An arginine on a loop stood out at this site, between a hydrophobic patch and the rest of the phosphatase loop, with a pair of helical glutamates nearby. The target was a tyrosine-specific protein phosphatase domain-containing protein from the DPANN group, and the binder was a helical miniprotein of 74 residues. Every structure and every verdict on binding came from computation, not measurement.

Target sequence: MDLEILSLLEACEYRPKNRTYALRIASPKHLYESPVFDLVNSPLYTIVTYAFEDENPPRLYHSLTESLAKQILTDFKDRGLDQDTLLVHCSRGQNRSPAVGMALNDIFGLGYDRKVLKQKFPEANWHVYRRLLEVSKAI

Starting binder: MEEFERRLEEAARANDPEAFLEILAAFFVQVGDARAIIEVLRALYRQARSPEMRRFIKELISLFEDYDERRRRQ

This is the structural model for those sequences.
């Protein structure tokens, strides 16, 4: 499975070459209400969209909740593992999407070296990463 | 002043982020250069009256700066 960890602008120009599970971290809401930031219209996409803020330490109602983390993991297990590419993006591509990509890699054994990913994305949100790992142990 | 830049300035004065985004997207398609977009956004940031519009423009600057940096690493 190919792993693409992108910013919003990179994701908008991305053209899938194979079956692609596109995990969108669509926050702040005002950017994603416009069709300007829609992904390319392609039958190769399976698009899932979530919203949570990039806060460290997290606030109760803006950050990744346990319930939302469970939904992300369940959706990926049920619909993502059969795809050829995992695309994960947030707005800047530096904090939330790297954390989700690294967590899915470690939880589901996608085969990427954790040290290499951490060096590429040193600003990954560790609260997001740890929340996903903790929730994965309860599933 | 180019037509896109004038329209962006008008949308910013009107505190209309939806119109601003539509114009900005058309401008970026035309120019194809994130650095040119960043320069215009920085000028508009300095002129913006509304705290909400200033924050919005700053968010957009960050998006294009990250995009430009990542492209140069590839």
């Amino acid at each position: 499975m190919d792993l693409e960890i992108l910013s919003l602008l990179e994701a908008c120009e991305y053209r899938p070459k194979n079956r692609t599970y596109a995990l969108r971290i669509a926050s702040p809401k005002h950017l994603y209400e416009s069709p300007v930031f829609d992904l390319v219209n392609s039958p190769l996409y399976t698009i899932v969209t979530y919203a949570f803020e990039d806060e460290n330490p997290p606030r109760l109602y803006h950050s990744l909740t346990e319930s939302l983390a469970k939904q992300i993991l369940t959706d990926f297990k049920d619909r993502g593992l059969d795809q050829d590419t995992l695309l994960v993006h947030c707005s800047r591509g530096q904090n939330r999407s790297p954390a989700v990509g690294m967590a899915l890699n470690d939880i589901f054994g996608l085969g990427y070296d954790r040290k290499v990913l951490k060096q590429k994305f040193p600003e990954a949100n560790w609260h997001v990463y740890r929340r996903l790992l903790e929730v994965s142990k309860a599933i | 002043m180019e037509e896109f830049e004038r329209r962006l300035e008008e949308a910013a004065r009107a505190n209309d982020p939806e119109a601003f985004l539509e114009i900005l997207a058309a401008f970026f398609v035309q120019v194809g250069d994130a650095r040119a977009i960043i320069e215009v956004l920085r000028a508009l940031y300095r002129q913006a009256r509304s705290p909400e519009m200033r924050r919005f423009i700053k968010e957009l600057i960050s998006l294009f700066e990250d995009y430009d940096e990542r492209r140069r690493r590839q």

Binder helix 4 made most of the contacts, reaching the target's Arg92, Leu9, Glu10, Glu13, His30 and Leu31, while helix 2 covered the target's Val36 and Phe37. Each candidate was made from, and compared with, the best design so far, called the incumbent.

The first candidate carried F56Y, on helix 4, where the phenylalanine had rested against target His30 and Leu31. Predicted affinity fell. No reliable pose emerged, but the added hydroxyl may have been too bulky or polar beside the leucine.

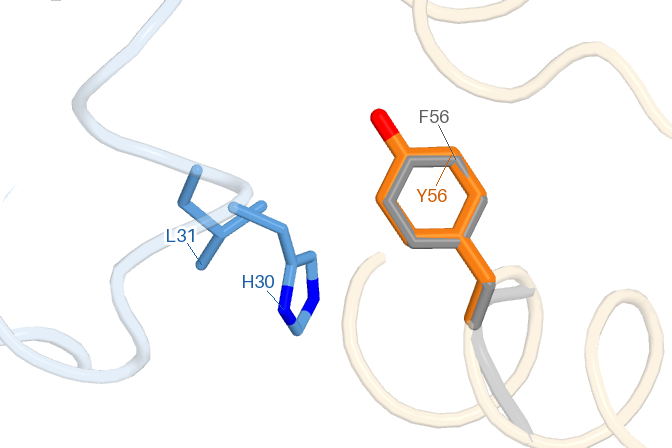
F56Y overlaid on the earlier pose near target His30 and Leu31, with the old side chain gray, the new one orange and target residues blue. These views use one predicted model apiece and draw its polar contacts as dashes; the discussion ignores those that don't recur across predictions.

E2R and A25M came together. Binder Glu2, on helix 1, had no stable partner, and Ala25, on helix 2, touched target Val36. Predicted affinity rose, and this candidate became the incumbent. Arg2 stayed uninvolved, while Met25 reached target Leu9 as well as Val36. Better coverage of the hydrophobic patch was the likely reason, although neither substitution was tested alone.

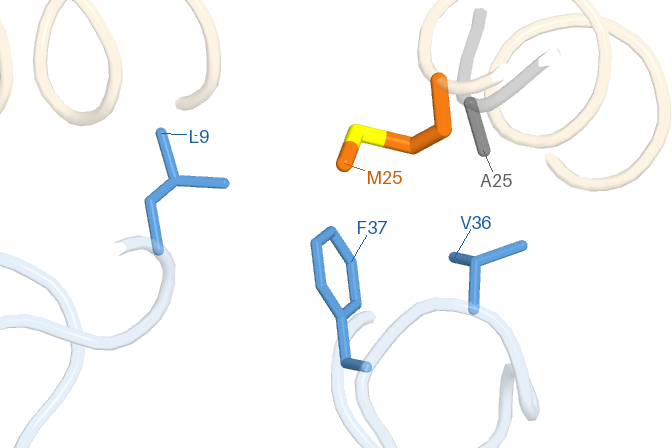
A25M with target Leu9, Val36 and Phe37.

Another pair, E22H and E59Y, replaced binder glutamates that grazed target Val36 from helix 2 and Leu31 from helix 4, respectively. Predicted affinity fell sharply, and the binder could not be placed with confidence. Such light contacts did not explain the loss, nor could it be assigned to either substitution.

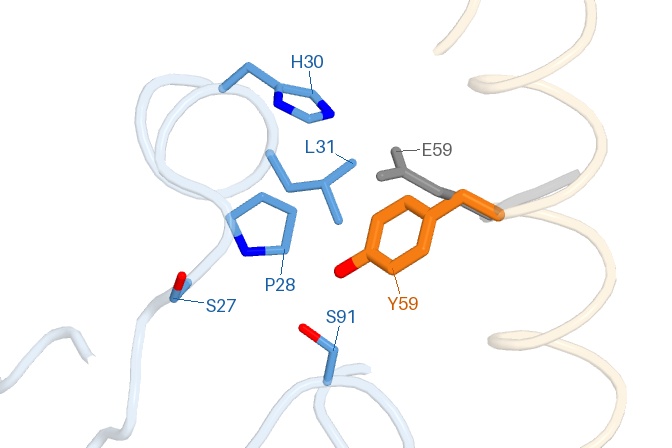
E59Y overlaid on the earlier pose near target His30, Leu31 and Ser91.

E22V changed only the glutamate at the edge of target Val36. The result was a steep fall in predicted affinity, with no dependable pose. Binder Glu22 seemed to matter beyond its contact, perhaps through its charge or because valine suits a helix poorly.

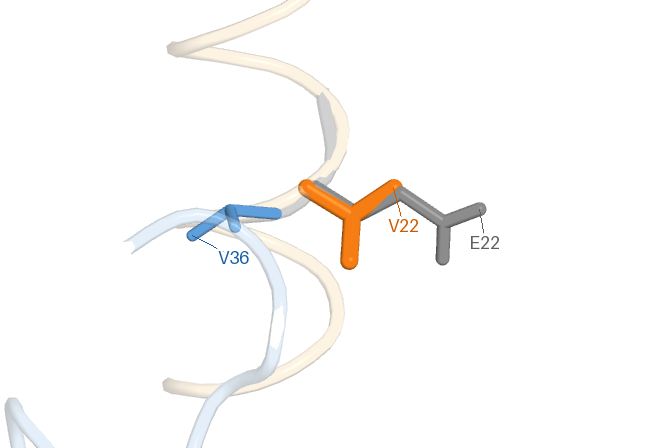
E22V overlaid on the earlier pose beside target Val36.

R70Q altered a helix 4 arginine that hydrogen-bonded to the target backbone at Ile5 and Gly93, lay against Leu6 and formed a salt bridge with Glu10. Predicted affinity fell. Gln70 kept only packing against Glu10, and binder Leu63 exchanged target Ser91 for Phe37. The shorter, neutral glutamine probably could not tie those polar groups together.

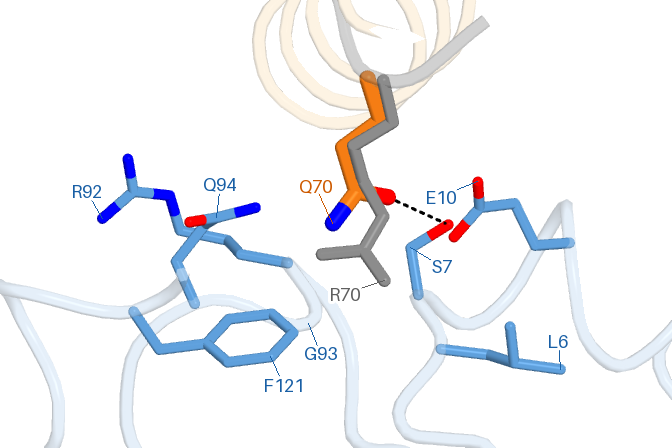
R70Q among target Leu6, Glu10, Arg92 and Gly93.

In Y67I, the helix 4 residue replaced was a tyrosine that lay across target Leu9, Glu10 and Glu13 and hydrogen-bonded to Glu13. A large fall in predicted affinity followed, and the pose was uncertain. Isoleucine offered neither a broad ring nor a hydroxyl, so it presumably lost both packing and the bond.

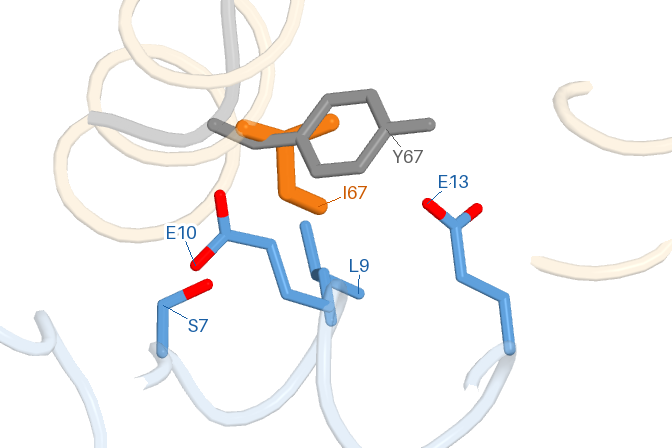
Y67I overlaid on the earlier pose near target Leu9, Glu10 and Glu13.

F56L returned to the binder phenylalanine resting on target Leu31. Predicted affinity rose, and the substitution was carried forward. Leu56 only brushed Leu31, so added contact was not the explanation. Taken with the tyrosine result, this suggested a preference for a smaller nonpolar side chain.

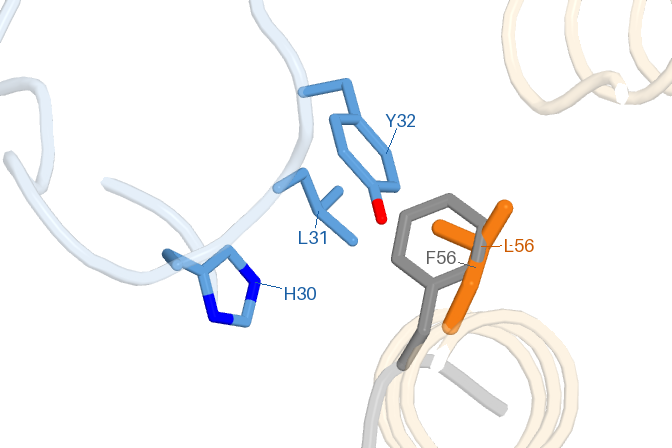
F56L with target His30, Leu31 and Tyr32.

E39R reversed a charge on helix 3, where the glutamate had no lasting contact with the target. Predicted affinity held about level, and the incumbent stayed. Arg39 found no partner either, probably lying too far from the interface to matter.

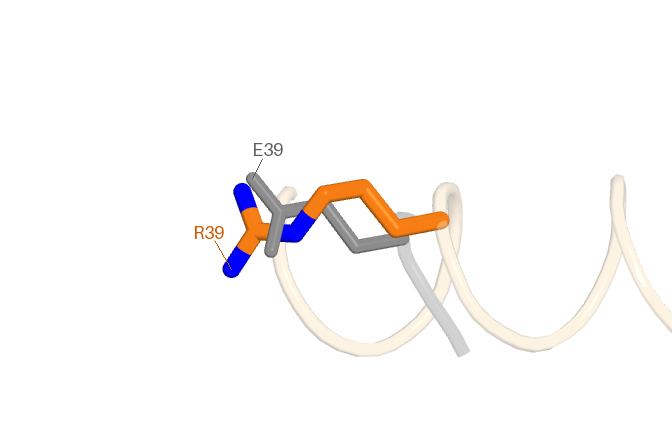
E39R, with no target residue close enough to be drawn.

D66A removed a helix 4 aspartate that lay against target Arg92 and formed a salt bridge with it. Predicted affinity rose greatly, giving a new incumbent. Ala66 still touched Arg92, binder Ser62 now hydrogen-bonded to that arginine through both backbone and side chain, and binder Glu69 bonded to target Gln94. The small, helix-favoring alanine may have let the helix settle against the loop, trading one salt bridge for a better network.

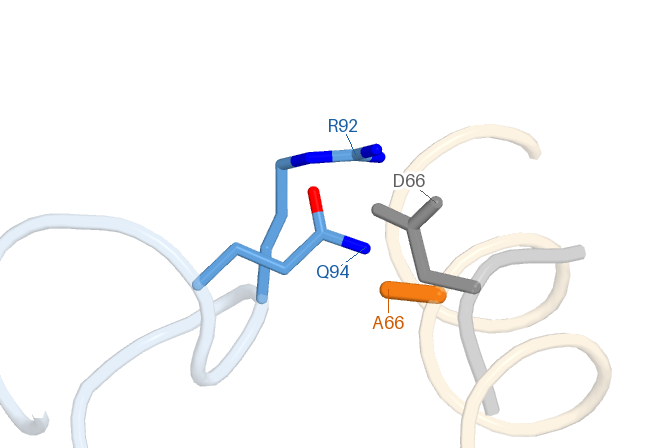
D66A with target Arg92 and Gln94.

The next candidate combined E59K and R70N. Binder Glu59 had skimmed target Leu31, while Arg70 held target Glu10 and the backbone of Ile5 and Gly93. Predicted affinity fell a long way, leaving no trustworthy pose. Asparagine was probably too short for the arginine's bonds, as glutamine had seemed, but the charge reversal could also have contributed.

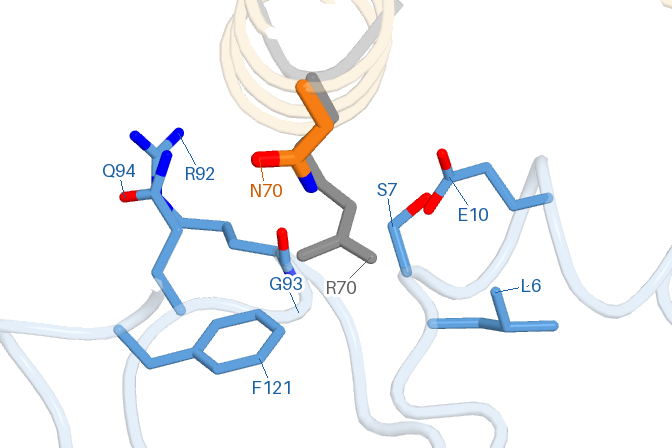
R70N overlaid on the earlier pose near target Leu6, Glu10 and Gly93.

L21Y and R71K changed a helix 2 leucine sitting on target Phe37 and a helix 4 arginine salt-bridged to target Glu13. Together they brought a steep fall in predicted affinity. In a shifted pose, Tyr21 met target Ser91 and Arg92, and Lys71 merely grazed target Asp38. Binder Ser62, Ala66 and Glu69 lost contacts with the Arg92 loop, a plausible cost that this pair alone could not trace to either substitution.

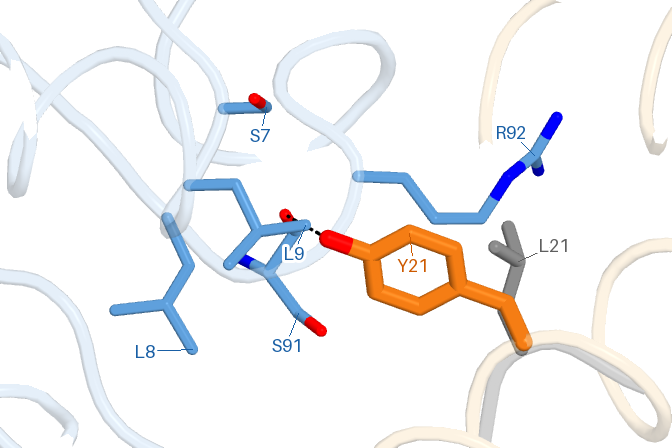
L21Y near target Leu8, Ser91 and Arg92, with the old binder overlaid on the new pose.

R73K, near the end of helix 4, replaced an arginine hydrogen-bonded to the backbone of target Lys120. Predicted affinity was essentially unchanged, so the incumbent was kept. Lys73 made no persistent contact, which suggested that this peripheral bond was worth little.

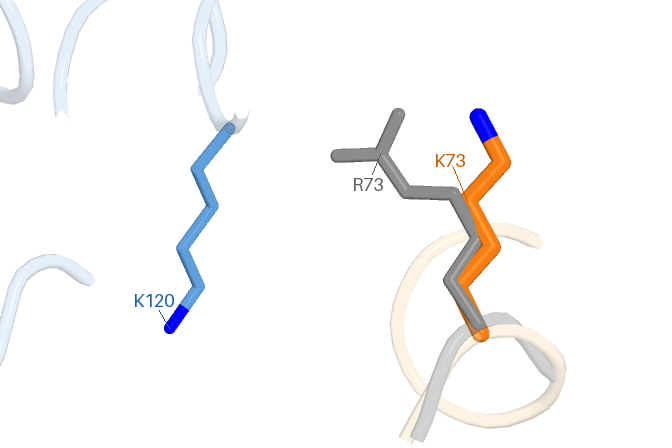
R73K beside target Lys120.

L63M and F64H altered neighbors on helix 4. The leucine had nestled among target Leu8, Leu9, Phe37 and Ser91, and the phenylalanine touched Leu9. Predicted affinity fell heavily. The pose moved, Met63 kept only Leu9 and Phe37, His64 had no stable contact, and binder Ser62 lost its bonds to target Arg92. The pair apparently loosened the hydrophobic center of the interface.

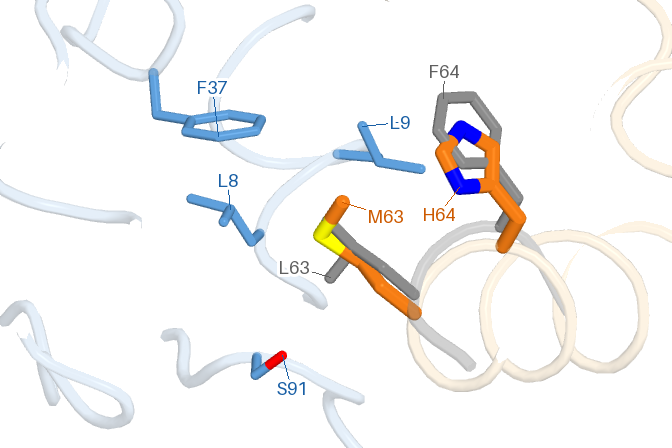
L63M and F64H with target Leu8, Leu9, Phe37 and Ser91.

S62A and L63A trimmed the binder serine bonded to target Arg92 and that same central leucine. Here predicted affinity fell sharply, and no convincing pose was found. Losing the hydroxyl, leaving a cavity over the hydrophobic patch, or both could have been responsible.

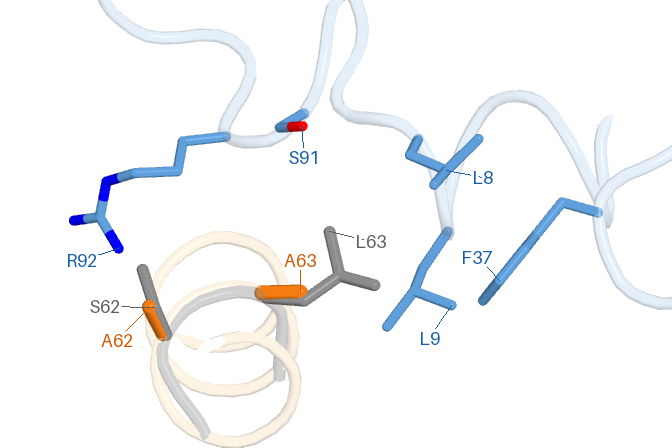
S62A and L63A overlaid on the earlier pose near target Leu9, Phe37 and Arg92.

R71W put tryptophan in place of the binder arginine paired with target Glu13. The fall in predicted affinity was large, and the binder's placement became uncertain. A bulky neutral ring could not form the salt bridge, which was the likely cause.

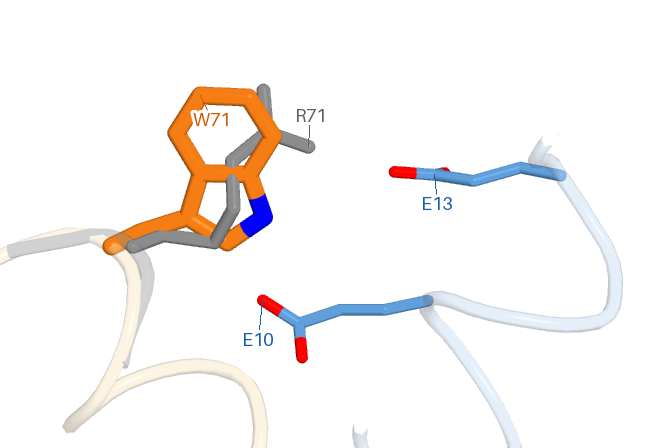
R71W overlaid on the earlier pose near target Glu10 and Glu13.

L21Y was then tested alone, replacing the binder leucine on target Phe37. Predicted affinity fell steeply. The binder adopted a different pose, with Tyr21 against target Ser91 and Arg92 and hydrogen-bonded to the Ser91 backbone. The larger, more polar residue probably did not fit the leucine's place, and its new bond did not compensate.

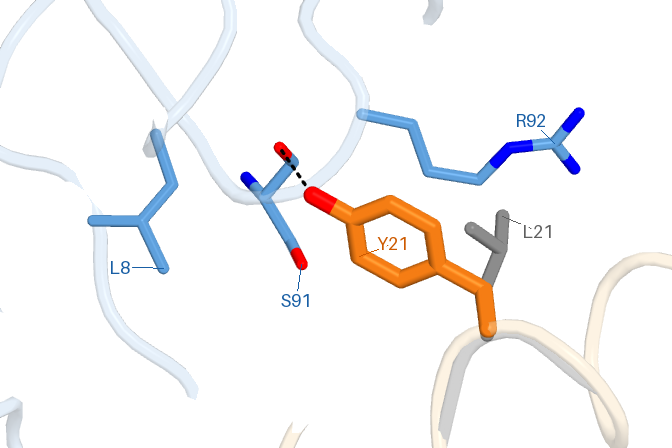
L21Y near target Leu8, Ser91 and Arg92, with the old binder overlaid on the new pose.

R71K, also alone, exchanged the arginine bridging to target Glu13 for another positive residue. This produced a large fall in predicted affinity. Lys71 held no steady contact, and binder Leu63 lost its contact with target Leu9. Since neither lysine nor tryptophan served, the position seemed to need arginine's reach and forked, charged tip.

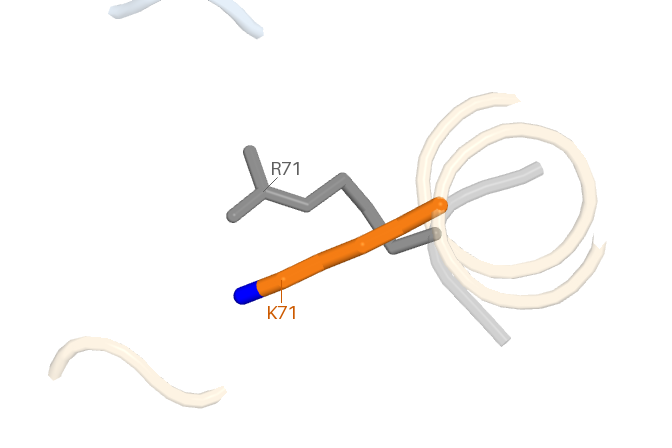
R71K, with the old binder overlaid on the new pose and no target residue close enough to be drawn.

E59D shortened by one carbon the binder glutamate that lightly touched target Leu31. Predicted affinity fell sharply, with no reliable pose. That faint contact did not account for it, though aspartate's shorter reach or weaker helix preference might have.

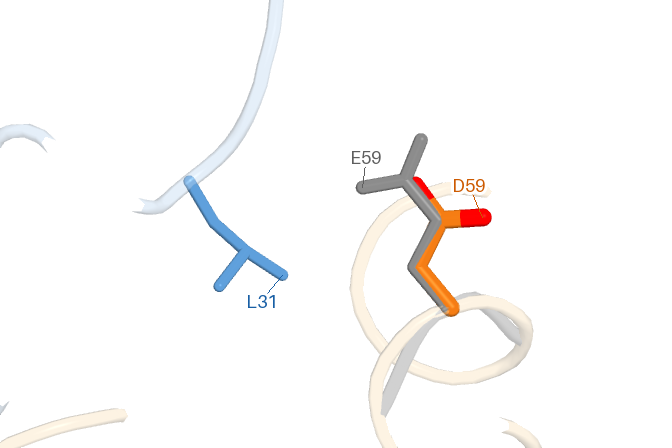
E59D overlaid on the earlier pose beside target Leu31.

The best design overall was the incumbent carrying E2R, A25M, F56L and D66A. Its predicted affinity had risen far above that of the start, and its interface was modelled with confidence.

Final binder: MREFERRLEEAARANDPEAFLEILMAFFVQVGDARAIIEVLRALYRQARSPEMRRLIKELISLFEAYDERRRRQ

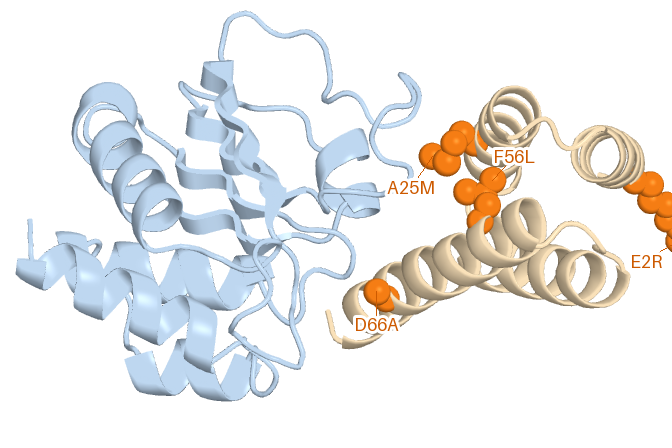
The final complex, with the target pale blue, the binder pale orange and the side chains changed by E2R, A25M, F56L and D66A as orange spheres.

The predictions favored a nonpolar center, with binder Leu21, Met25, Leu63 and Phe64 covering target Leu8, Leu9, Val36 and Phe37. Beside it, they favored binder Tyr67, Arg70 and Arg71 facing target Glu10 and Glu13, with Arg70 also gripping the target backbone. The target's Arg92 loop was better met by alanine than aspartate at binder position 66, with Ser62 and Glu69 supplying hydrogen bonds. Leucine suited binder position 56, and glutamates were best kept at 22 and 59 despite their sparse contacts, while positions 39 and 73 tolerated the changes tried. The predictions argued against tyrosine at 21 or 56, against disturbing the packing around Leu63 and Tyr67, and against replacing Arg70 or Arg71, where for the latter even lysine fell short.